# Antibody Fv variants against a DUF2188 domain-containing protein

The target is a DUF2188 domain-containing protein from Actinomycetes. The site is made mostly of loops, bordered by strand residues and part of a helix.

Target sequence: MAQGDIETYWEDGSWKNRREGSERAFGVGYGTKDEAIAAGRAAAQTDKVEHVIKNQDGTISEKNSYGHDPRNVPG

Starting Fv: VH: QVQLVQSGAEVKKPGASVKVSCKASGYTKNNSFAEWVRQAPRQGLEWMGEIHTENGRTRLNQKFKDRVTMTRDTSTSTVYMELSSLRSEDTAVYYCARGRGGDALIYWGQGTLVTVSS VL: DIVMTQTPLSLSVTPGQPASISCRSSQSLSDGLFIYRLYWYLHKPGQPPQLLIYEASNRYSGVPDRFSGSGSGTDFTLKISRVEAEDVGVYYCMQTLEYPFTFGGGTKVEIK

Computed backbone of the complex, before any changes:
């Protein structure tokens, strides 16, 4: 069972996508942030999880939810 | 633009070792893993392991665990695979391959034929 | 280890006719619900392998649109809608979900 969100991030000269917690990025890697974001969004939409997009320095740029949102706490 | 160039063919006797090199050019930075894949005559492709080109960490196919060593030299953008205690079934073409950060193998070296014969 | 089984072992195809290659894995290749760590490579005579399809169904840049990949879970298919002489070679599926990475046994495509 997949448990994690999709991360789009910069590492070692390329933009990449991975499942949170995975050792290996999947797919082909990308030369531009926009290309990687598009692929990561497609993956997150397919899996109905969050898409975390990071800046080159590793800080979070944005988070987008594409899945079922958990219900808010009662009351 | 990206090229992987491997060392030349080798002929070895059983029990010897071989070290194959793979030099990368055309990358703006080294990114992530280099893979080693071999193909014996009339056989399919077989993954031997991988090495992270920057930090040198490896994952090796347990089939080869005590016989294979992978190293790298970041100053020359070169990775190495050494196979020891060679047997006749190790006769194969050895390929290095790399992606662009993902796990798809986009760039492949030309292959290095290693022949092990008595 | 995840075992990858390809069928058929070989195909002899009249030029212009379709070809279909099956790859079955011993366990699901899903990374998440619908992302599959399944890749197709072509090994042409005299050349190193080349990437055709990534994540089961995406054509890599420069790959002709007569190639298409499909499948899910444990069953995957590569189709060539109209085989051309340049398509001769051995086709391999590969999984990267778990170490060790493993290839299918290959499917040789020839022109008759």

All structures and outcomes here are computed, and none is an experimental measurement. Numbering is sequential along each chain, without an antibody numbering scheme.

In the starting model, CDR-H3 lies along target Arg24 to Gly29, while CDR-H1 and CDR-H2 meet target Asp12, Glu23 and Arg24. CDR-L1 reaches target Arg19 and the helix bearing Asp47. Each variant is made from the running best and compared with it.

## 1. Heavy-chain Arg100Ile / light-chain Gly32Arg

Heavy-chain Arg100, in CDR-H3, hydrogen-bonds through its backbone to target Ser14 and rests against Gly29. Light-chain Gly32, in CDR-L1, grazes target Arg19 and Asp47. The variant ranks far lower and cannot be placed reliably on the target. Removing one arginine or adding another near target Arg19 could be responsible.

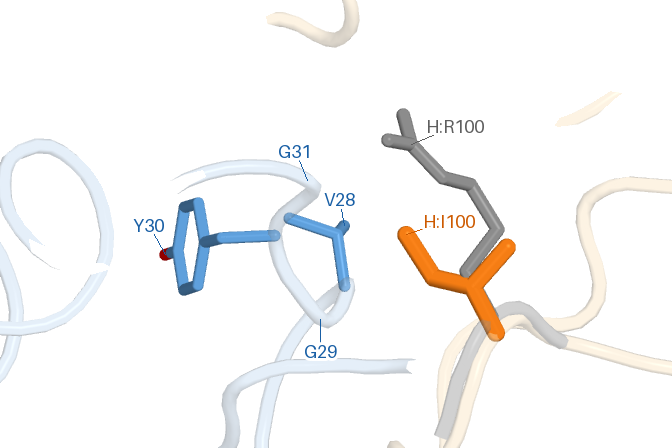
Heavy-chain Arg100Ile laid onto the earlier pose, with the old side chain gray, the new one orange and target Val28 to Gly31 blue. The close-ups each come from a single predicted structure, whose polar contacts are dashed; the description keeps to bonds found in a majority of the models.

## 2. Heavy-chain Gly102Lys

The backbone of Gly102 in CDR-H3 hydrogen-bonds to target Arg24. With lysine, predicted affinity is much lower. No dependable pose emerges, but the loop may need glycine's small size or flexibility, and a positive charge would sit poorly beside target Arg24.

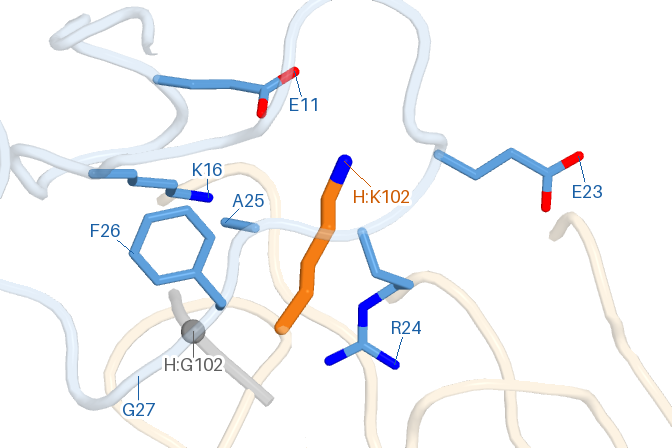
Heavy-chain Gly102Lys laid onto the earlier pose, with target Glu11, Lys16 and Glu23 to Gly27.

## 3. Heavy-chain Ser32Tyr / light-chain Arg37Phe

Heavy-chain Ser32, in CDR-H1, has no consistent target contact. Light-chain Arg37, in CDR-L1, hydrogen-bonds to the backbone of target Arg24 and lies against Phe26. The pair comes out behind in the prediction, with an uncertain pose. Phenylalanine cannot supply that hydrogen bond, although the tyrosine may also contribute to the loss.

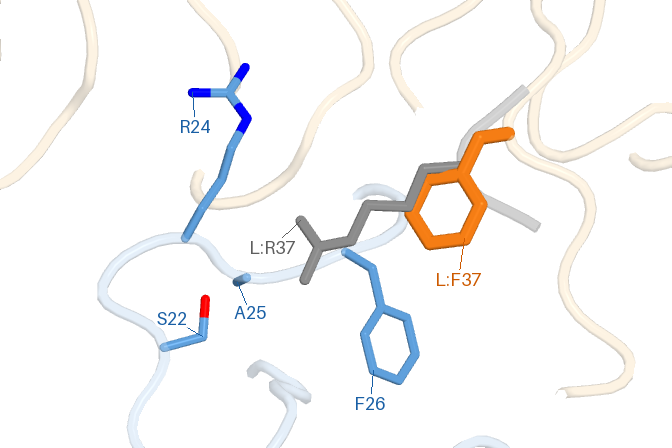
Light-chain Arg37Phe beside target Ser22, Arg24, Ala25 and Phe26.

## 4. Heavy-chain Glu54Lys / light-chain Phe34Ser

Heavy-chain Glu54, in CDR-H2, makes no lasting contact. Light-chain Phe34, in CDR-L1, leans on target Thr46 and hydrogen-bonds through its backbone to Asp47. This variant is a better predicted binder and becomes the running best. The lysine forms a salt bridge with target Asp12, and the serine adds a side-chain hydrogen bond to target Asp47. Both suit acidic partners, so either may account for the gain.

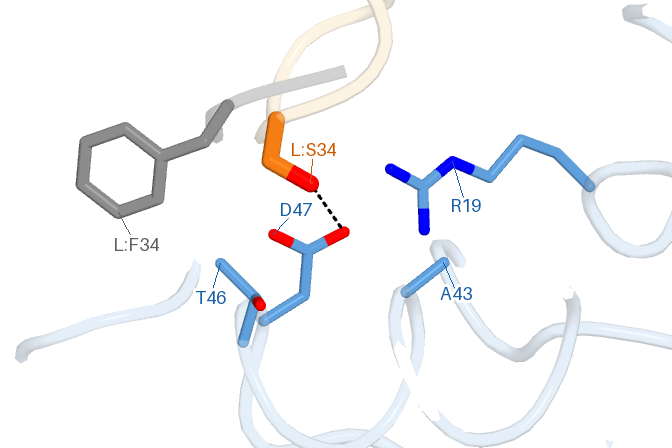
Light-chain Phe34Ser with target Arg19, Ala43, Thr46 and Asp47.

## 5. Heavy-chain Phe33Tyr / light-chain Leu33Ser/Ser34Pro

Heavy-chain Phe33, in CDR-H1, contacts target Arg24. Light-chain Leu33 sits against target Gly4, Arg19 and Asp47, the last of which hydrogen-bonds to light-chain Ser34. The combination is predicted to be harmful. Tyrosine keeps the Arg24 contact, but the new serine only skims the target helix, and proline meets target Thr46 without bonding to Asp47. The CDR-L1 losses are the likelier cause.

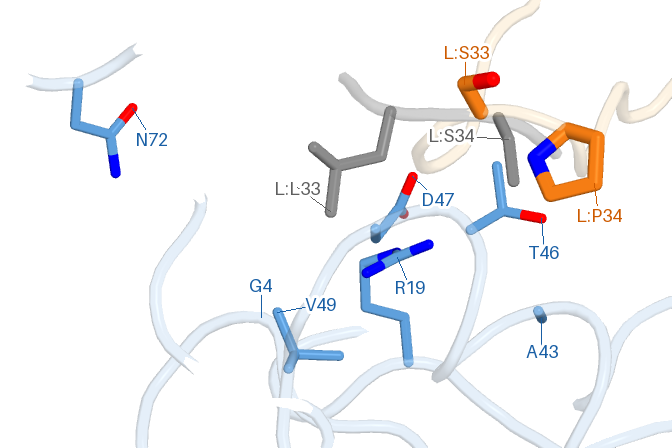
Light-chain Leu33Ser/Ser34Pro near target Gly4, Arg19, Thr46 and Asp47.

## 6. Heavy-chain Arg59Asn

Arg59 in CDR-H2 forms a salt bridge with target Glu23. The asparagine variant ranks lower. Shorter and uncharged, the new side chain has no stable partner, which suggests that the charge pair matters.

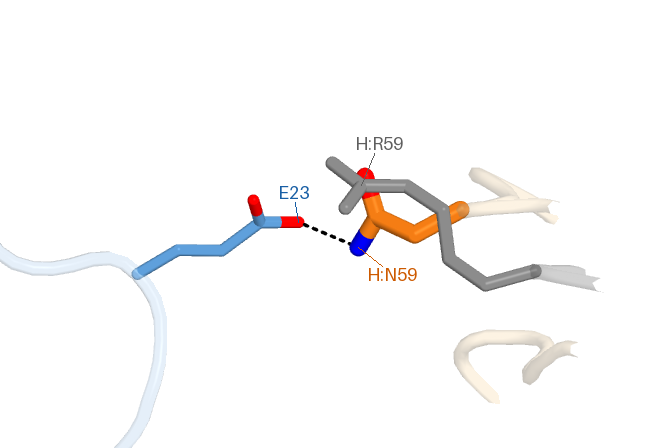
Heavy-chain Arg59Asn and target Glu23.

## 7. Light-chain Tyr54His

The framework residue Tyr54 rests on target Val28. Histidine comes out ahead in the prediction and is carried forward. It rests on the same valine, while light-chain Asp31 loses its packing against target Arg19. These contacts do not explain the gain.

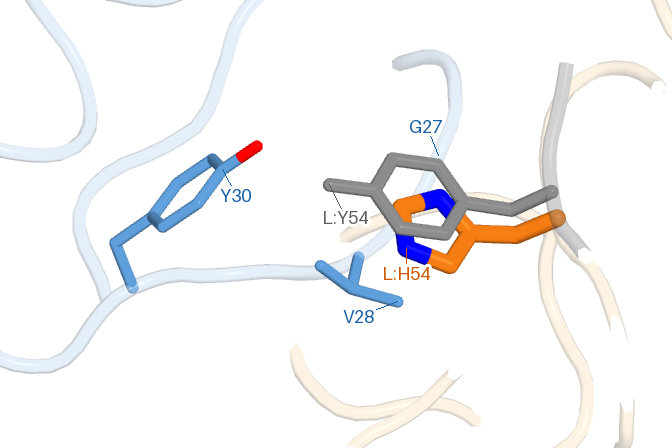
Light-chain Tyr54His beside target Gly27, Val28 and Tyr30.

## 8. Light-chain Gly32Tyr

Gly32 in CDR-L1 only brushes target Arg19 and Asp47. Predicted affinity is about the same with tyrosine, so glycine stays. The ring contacts target Gln3, Gly4, Arg19, Asp47 and Val49. Two changes may offset this packing: light-chain Asp31 nears the like-charged target Asp47, and light-chain Arg37 loses its bond to the target backbone.

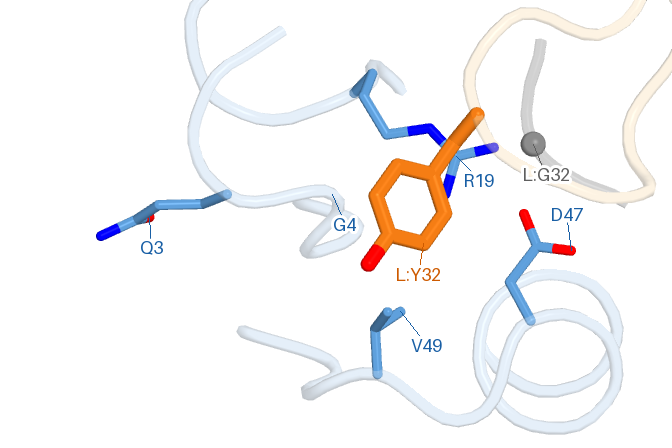
Light-chain Gly32Tyr among target Gln3, Gly4, Arg19, Asp47 and Val49.

## 9. Light-chain Arg37Val

Light-chain Arg37 lies on target Phe26 and donates a hydrogen bond to the Arg24 backbone. The valine variant is a poorer predicted binder. Valine makes no sustained contact, and heavy-chain Asp103 trades some bonds to the target backbone for a salt bridge with Arg24. Arginine's reach and hydrogen bonding probably both matter, consistent with variant 3.

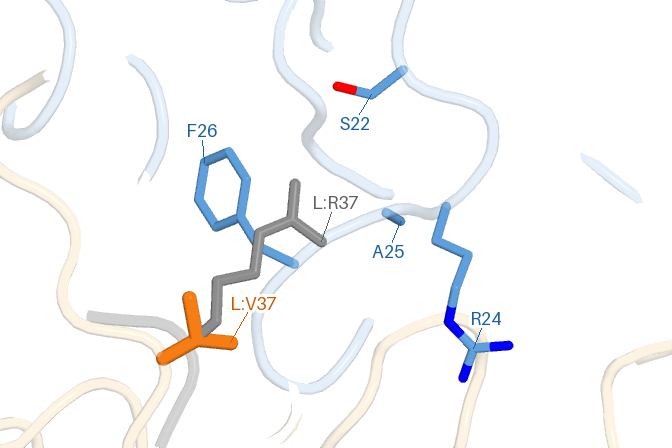
Light-chain Arg37Val near target Ser22, Arg24, Ala25 and Phe26.

## 10. Heavy-chain Thr28Ile/Asp103Ser / light-chain Ile35Tyr

Heavy-chain Thr28, in CDR-H1, has no regular partner, whereas Asp103, in CDR-H3, hydrogen-bonds to the backbone of target Ala25 and Gly27. Light-chain Ile35, in CDR-L1, contacts target Phe26 and Ala43. The variant comes out far behind in the prediction. The new isoleucine remains unengaged, serine makes only glancing contact, and tyrosine extends to target Asp47. CDR-H3 bonds rearrange, and heavy-chain Arg59 loses its salt bridge. The bulkier tyrosine may shift the interface, but this variant does not separate the causes.

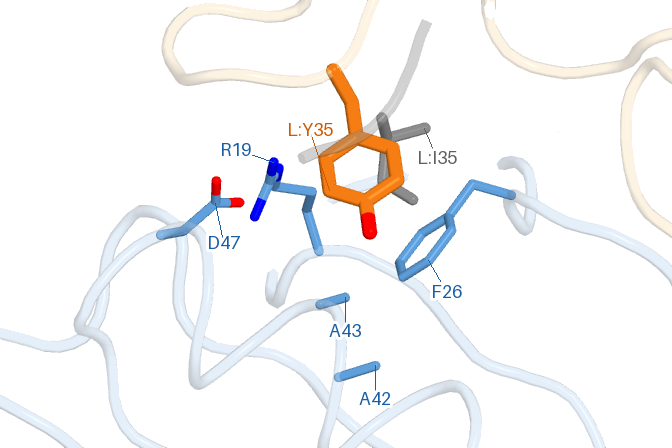
Light-chain Ile35Tyr with target Arg19, Phe26, Ala43 and Asp47.

## 11. Heavy-chain Gly101Asp

Gly101 in CDR-H3 lightly touches target Ser14, Lys16 and Ala25. Predicted affinity is lower with aspartate, even though it hydrogen-bonds to Ser14 and forms a salt bridge with Lys16. Heavy-chain Arg100 and Asp103 lose hydrogen bonds to the target, so disturbing the loop may cost more than the new contacts return.

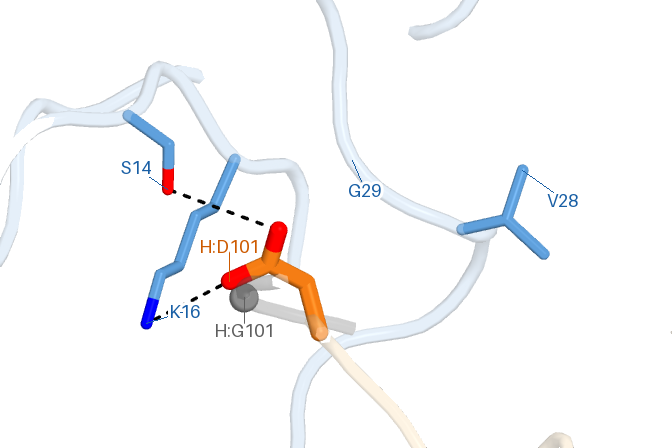
Heavy-chain Gly101Asp beside target Ser14, Lys16, Val28 and Gly29.

## 12. Heavy-chain Arg59Tyr / light-chain His54Ile

Heavy-chain Arg59 pairs with target Glu23, and light-chain His54 sits against target Val28. The double mutation ranks lower. Tyrosine offers a hydrogen bond in place of the salt bridge, and isoleucine scarcely reaches target Gly27 and Val28. Either loss could explain the result.

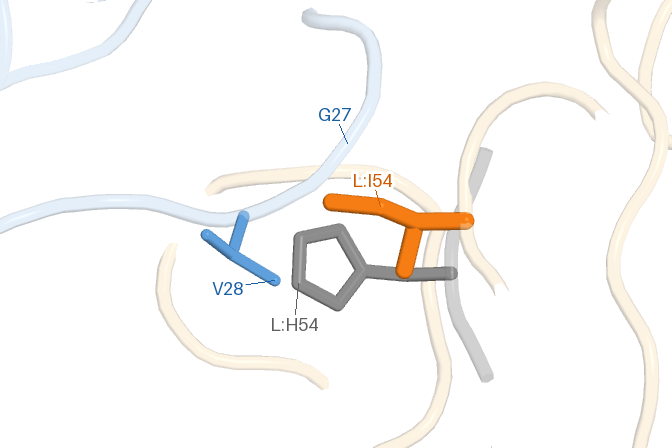
Light-chain His54Ile with target Gly27 and Val28.

## 13. Heavy-chain Asp103Ser

Heavy-chain Asp103 hydrogen-bonds to the target backbone at Ala25 and Gly27. Alone, the mutation is predicted to be helpful, and it joins the running best. Serine only grazes target Arg24 and Ala25, and several nearby hydrogen bonds disappear. However, heavy-chain Gly101 now pairs backbone to backbone with target Ala25, and heavy-chain Arg100 settles against target Val28 and Gly29. The smaller, neutral residue may let the loop seat better. The drop in variant 10 therefore seems to involve its other mutations.

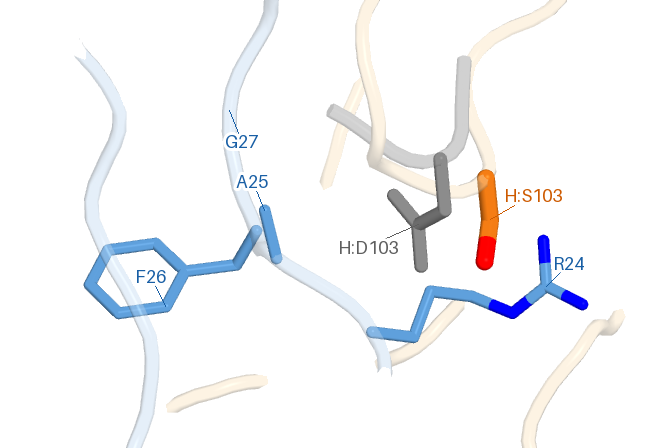
Heavy-chain Asp103Ser alongside target Arg24 to Gly27.

## 14. Heavy-chain Glu50Tyr/His52Tyr/Lys54Asn

In CDR-H2, Glu50 and Lys54 form salt bridges with target Arg24 and Asp12, respectively, while heavy-chain His52 has no persistent contact. The variant ranks about level and is not kept. Both bridges disappear, and the asparagine finds no partner. Heavy-chain Tyr50 and light-chain Tyr99 hydrogen-bond to target Glu23, heavy-chain Gly102 bonds to target Arg24, and heavy-chain Tyr52 brushes target Glu11. Gains and losses apparently cancel.

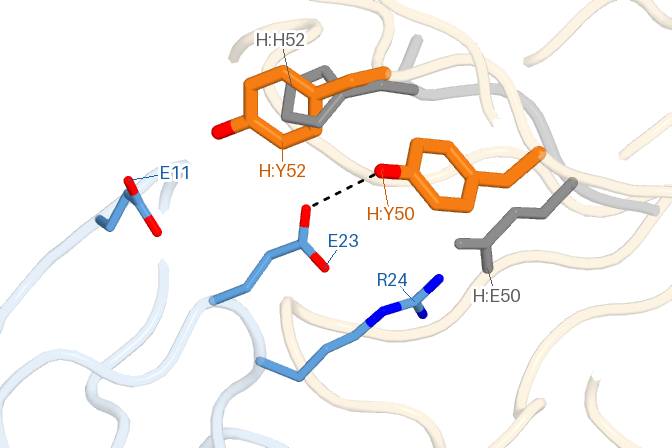
Heavy-chain Glu50Tyr/His52Tyr near target Glu11, Glu23 and Arg24.

## 15. Heavy-chain Asn30Ser / light-chain Leu33Tyr/His54Tyr

Heavy-chain Asn30, in CDR-H1, skims target Asp12. Light-chain Leu33 contacts target Gly4, Arg19 and Asp47, and light-chain His54 lies on target Gly27 and Val28. Predicted affinity is higher, and all three mutations are carried forward. Light-chain Tyr33 keeps leucine's contacts, reaches target Val49 and hydrogen-bonds to the Gly4 backbone. Contacts at the other two positions are unchanged, making Tyr33 the likeliest contributor, although it is not tested alone.

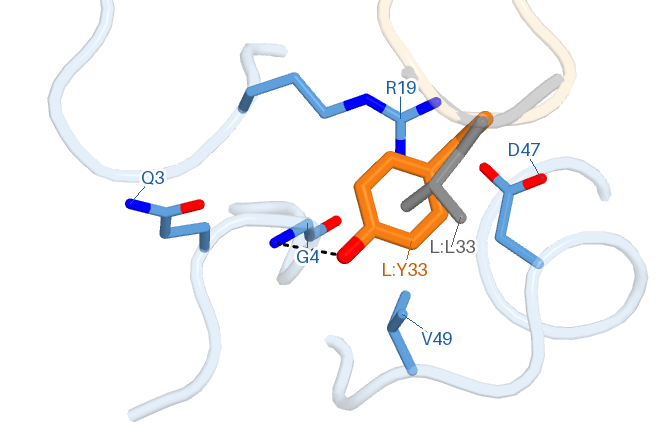
Light-chain Leu33Tyr among target Gln3, Gly4, Arg19, Asp47 and Val49.

## 16. Heavy-chain Lys29Ser/Arg100Gly/Ser103Asn

Lys29 in CDR-H1 rests against target Asp12. Heavy-chain Arg100 lies along target Val28 and Gly29 and hydrogen-bonds to their backbone, while heavy-chain Ser103 grazes target Arg24 and Ala25. The result is a poorer predicted binder. All three new residues make only marginal contact. Losing the arginine's interactions is a plausible cause, though the other mutations may add to it.

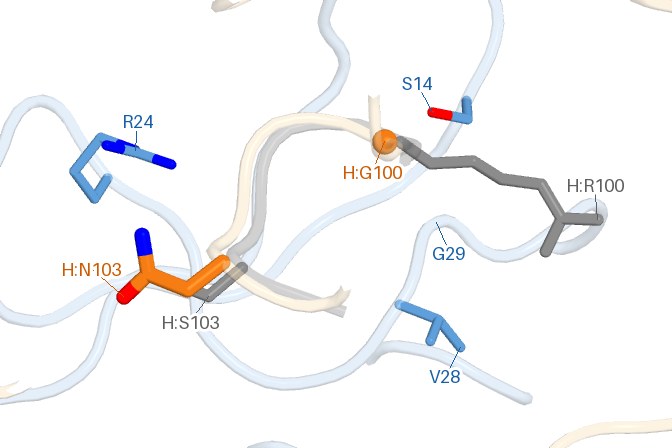
Heavy-chain Arg100Gly/Ser103Asn with target Ser14, Arg24, Val28 and Gly29.

## Overall best design

Variant 15 is the overall best and ranks far higher than the start in the prediction. It carries heavy-chain Asn30Ser/Glu54Lys/Asp103Ser and light-chain Leu33Tyr/Phe34Ser, with light-chain position 54 back at its starting tyrosine. Its interface is modelled with confidence.

Final Fv: VH: QVQLVQSGAEVKKPGASVKVSCKASGYTKSNSFAEWVRQAPRQGLEWMGEIHTKNGRTRLNQKFKDRVTMTRDTSTSTVYMELSSLRSEDTAVYYCARGRGGSALIYWGQGTLVTVSS VL: DIVMTQTPLSLSVTPGQPASISCRSSQSLSDGYSIYRLYWYLHKPGQPPQLLIYEASNRYSGVPDRFSGSGSGTDFTLKISRVEAEDVGVYYCMQTLEYPFTFGGGTKVEIK

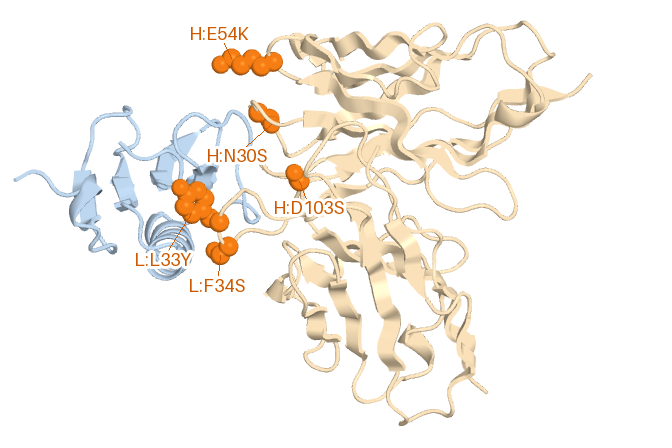
The final complex, with the target pale blue, the binder pale orange and side chains that differ from the start as orange spheres.

## What this target wants from a binder

Along the target loop from Arg24 to Gly29, the predictions favor long hydrogen-bond donors that reach the backbone, namely arginine at heavy-chain 100 and light-chain 37. The adjoining CDR-H3 residues fare best when small and neutral, with glycine at 101 and 102 and serine at 103. A ring at light-chain 54 covers target Val28; histidine ranks above tyrosine in the direct comparison, although the best design has tyrosine.

Around target Asp47, the favored combination is tyrosine at light-chain 33 for broad packing and serine at 34 for hydrogen bonding, with isoleucine retained at 35.

The charged patches are met by opposite charges. Heavy-chain Glu35 and Glu50 pair with target Arg24, and heavy-chain Lys54 can pair with target Asp12, though a set of neutral replacements at 50, 52 and 54 ranks similarly. Arginine is favored at heavy-chain 59, near target Glu23, even though heavy-chain Arg57 supplies that salt bridge in the final model.

The predictions disfavor replacing the arginines at heavy-chain 59 and 100 or light-chain 37, putting charged side chains on the CDR-H3 glycines, and combining serine at light-chain 33 with proline at 34. Extra contacts at one position bring no predicted benefit in variants 8 and 11, where other residues lose their hydrogen bonds to the target.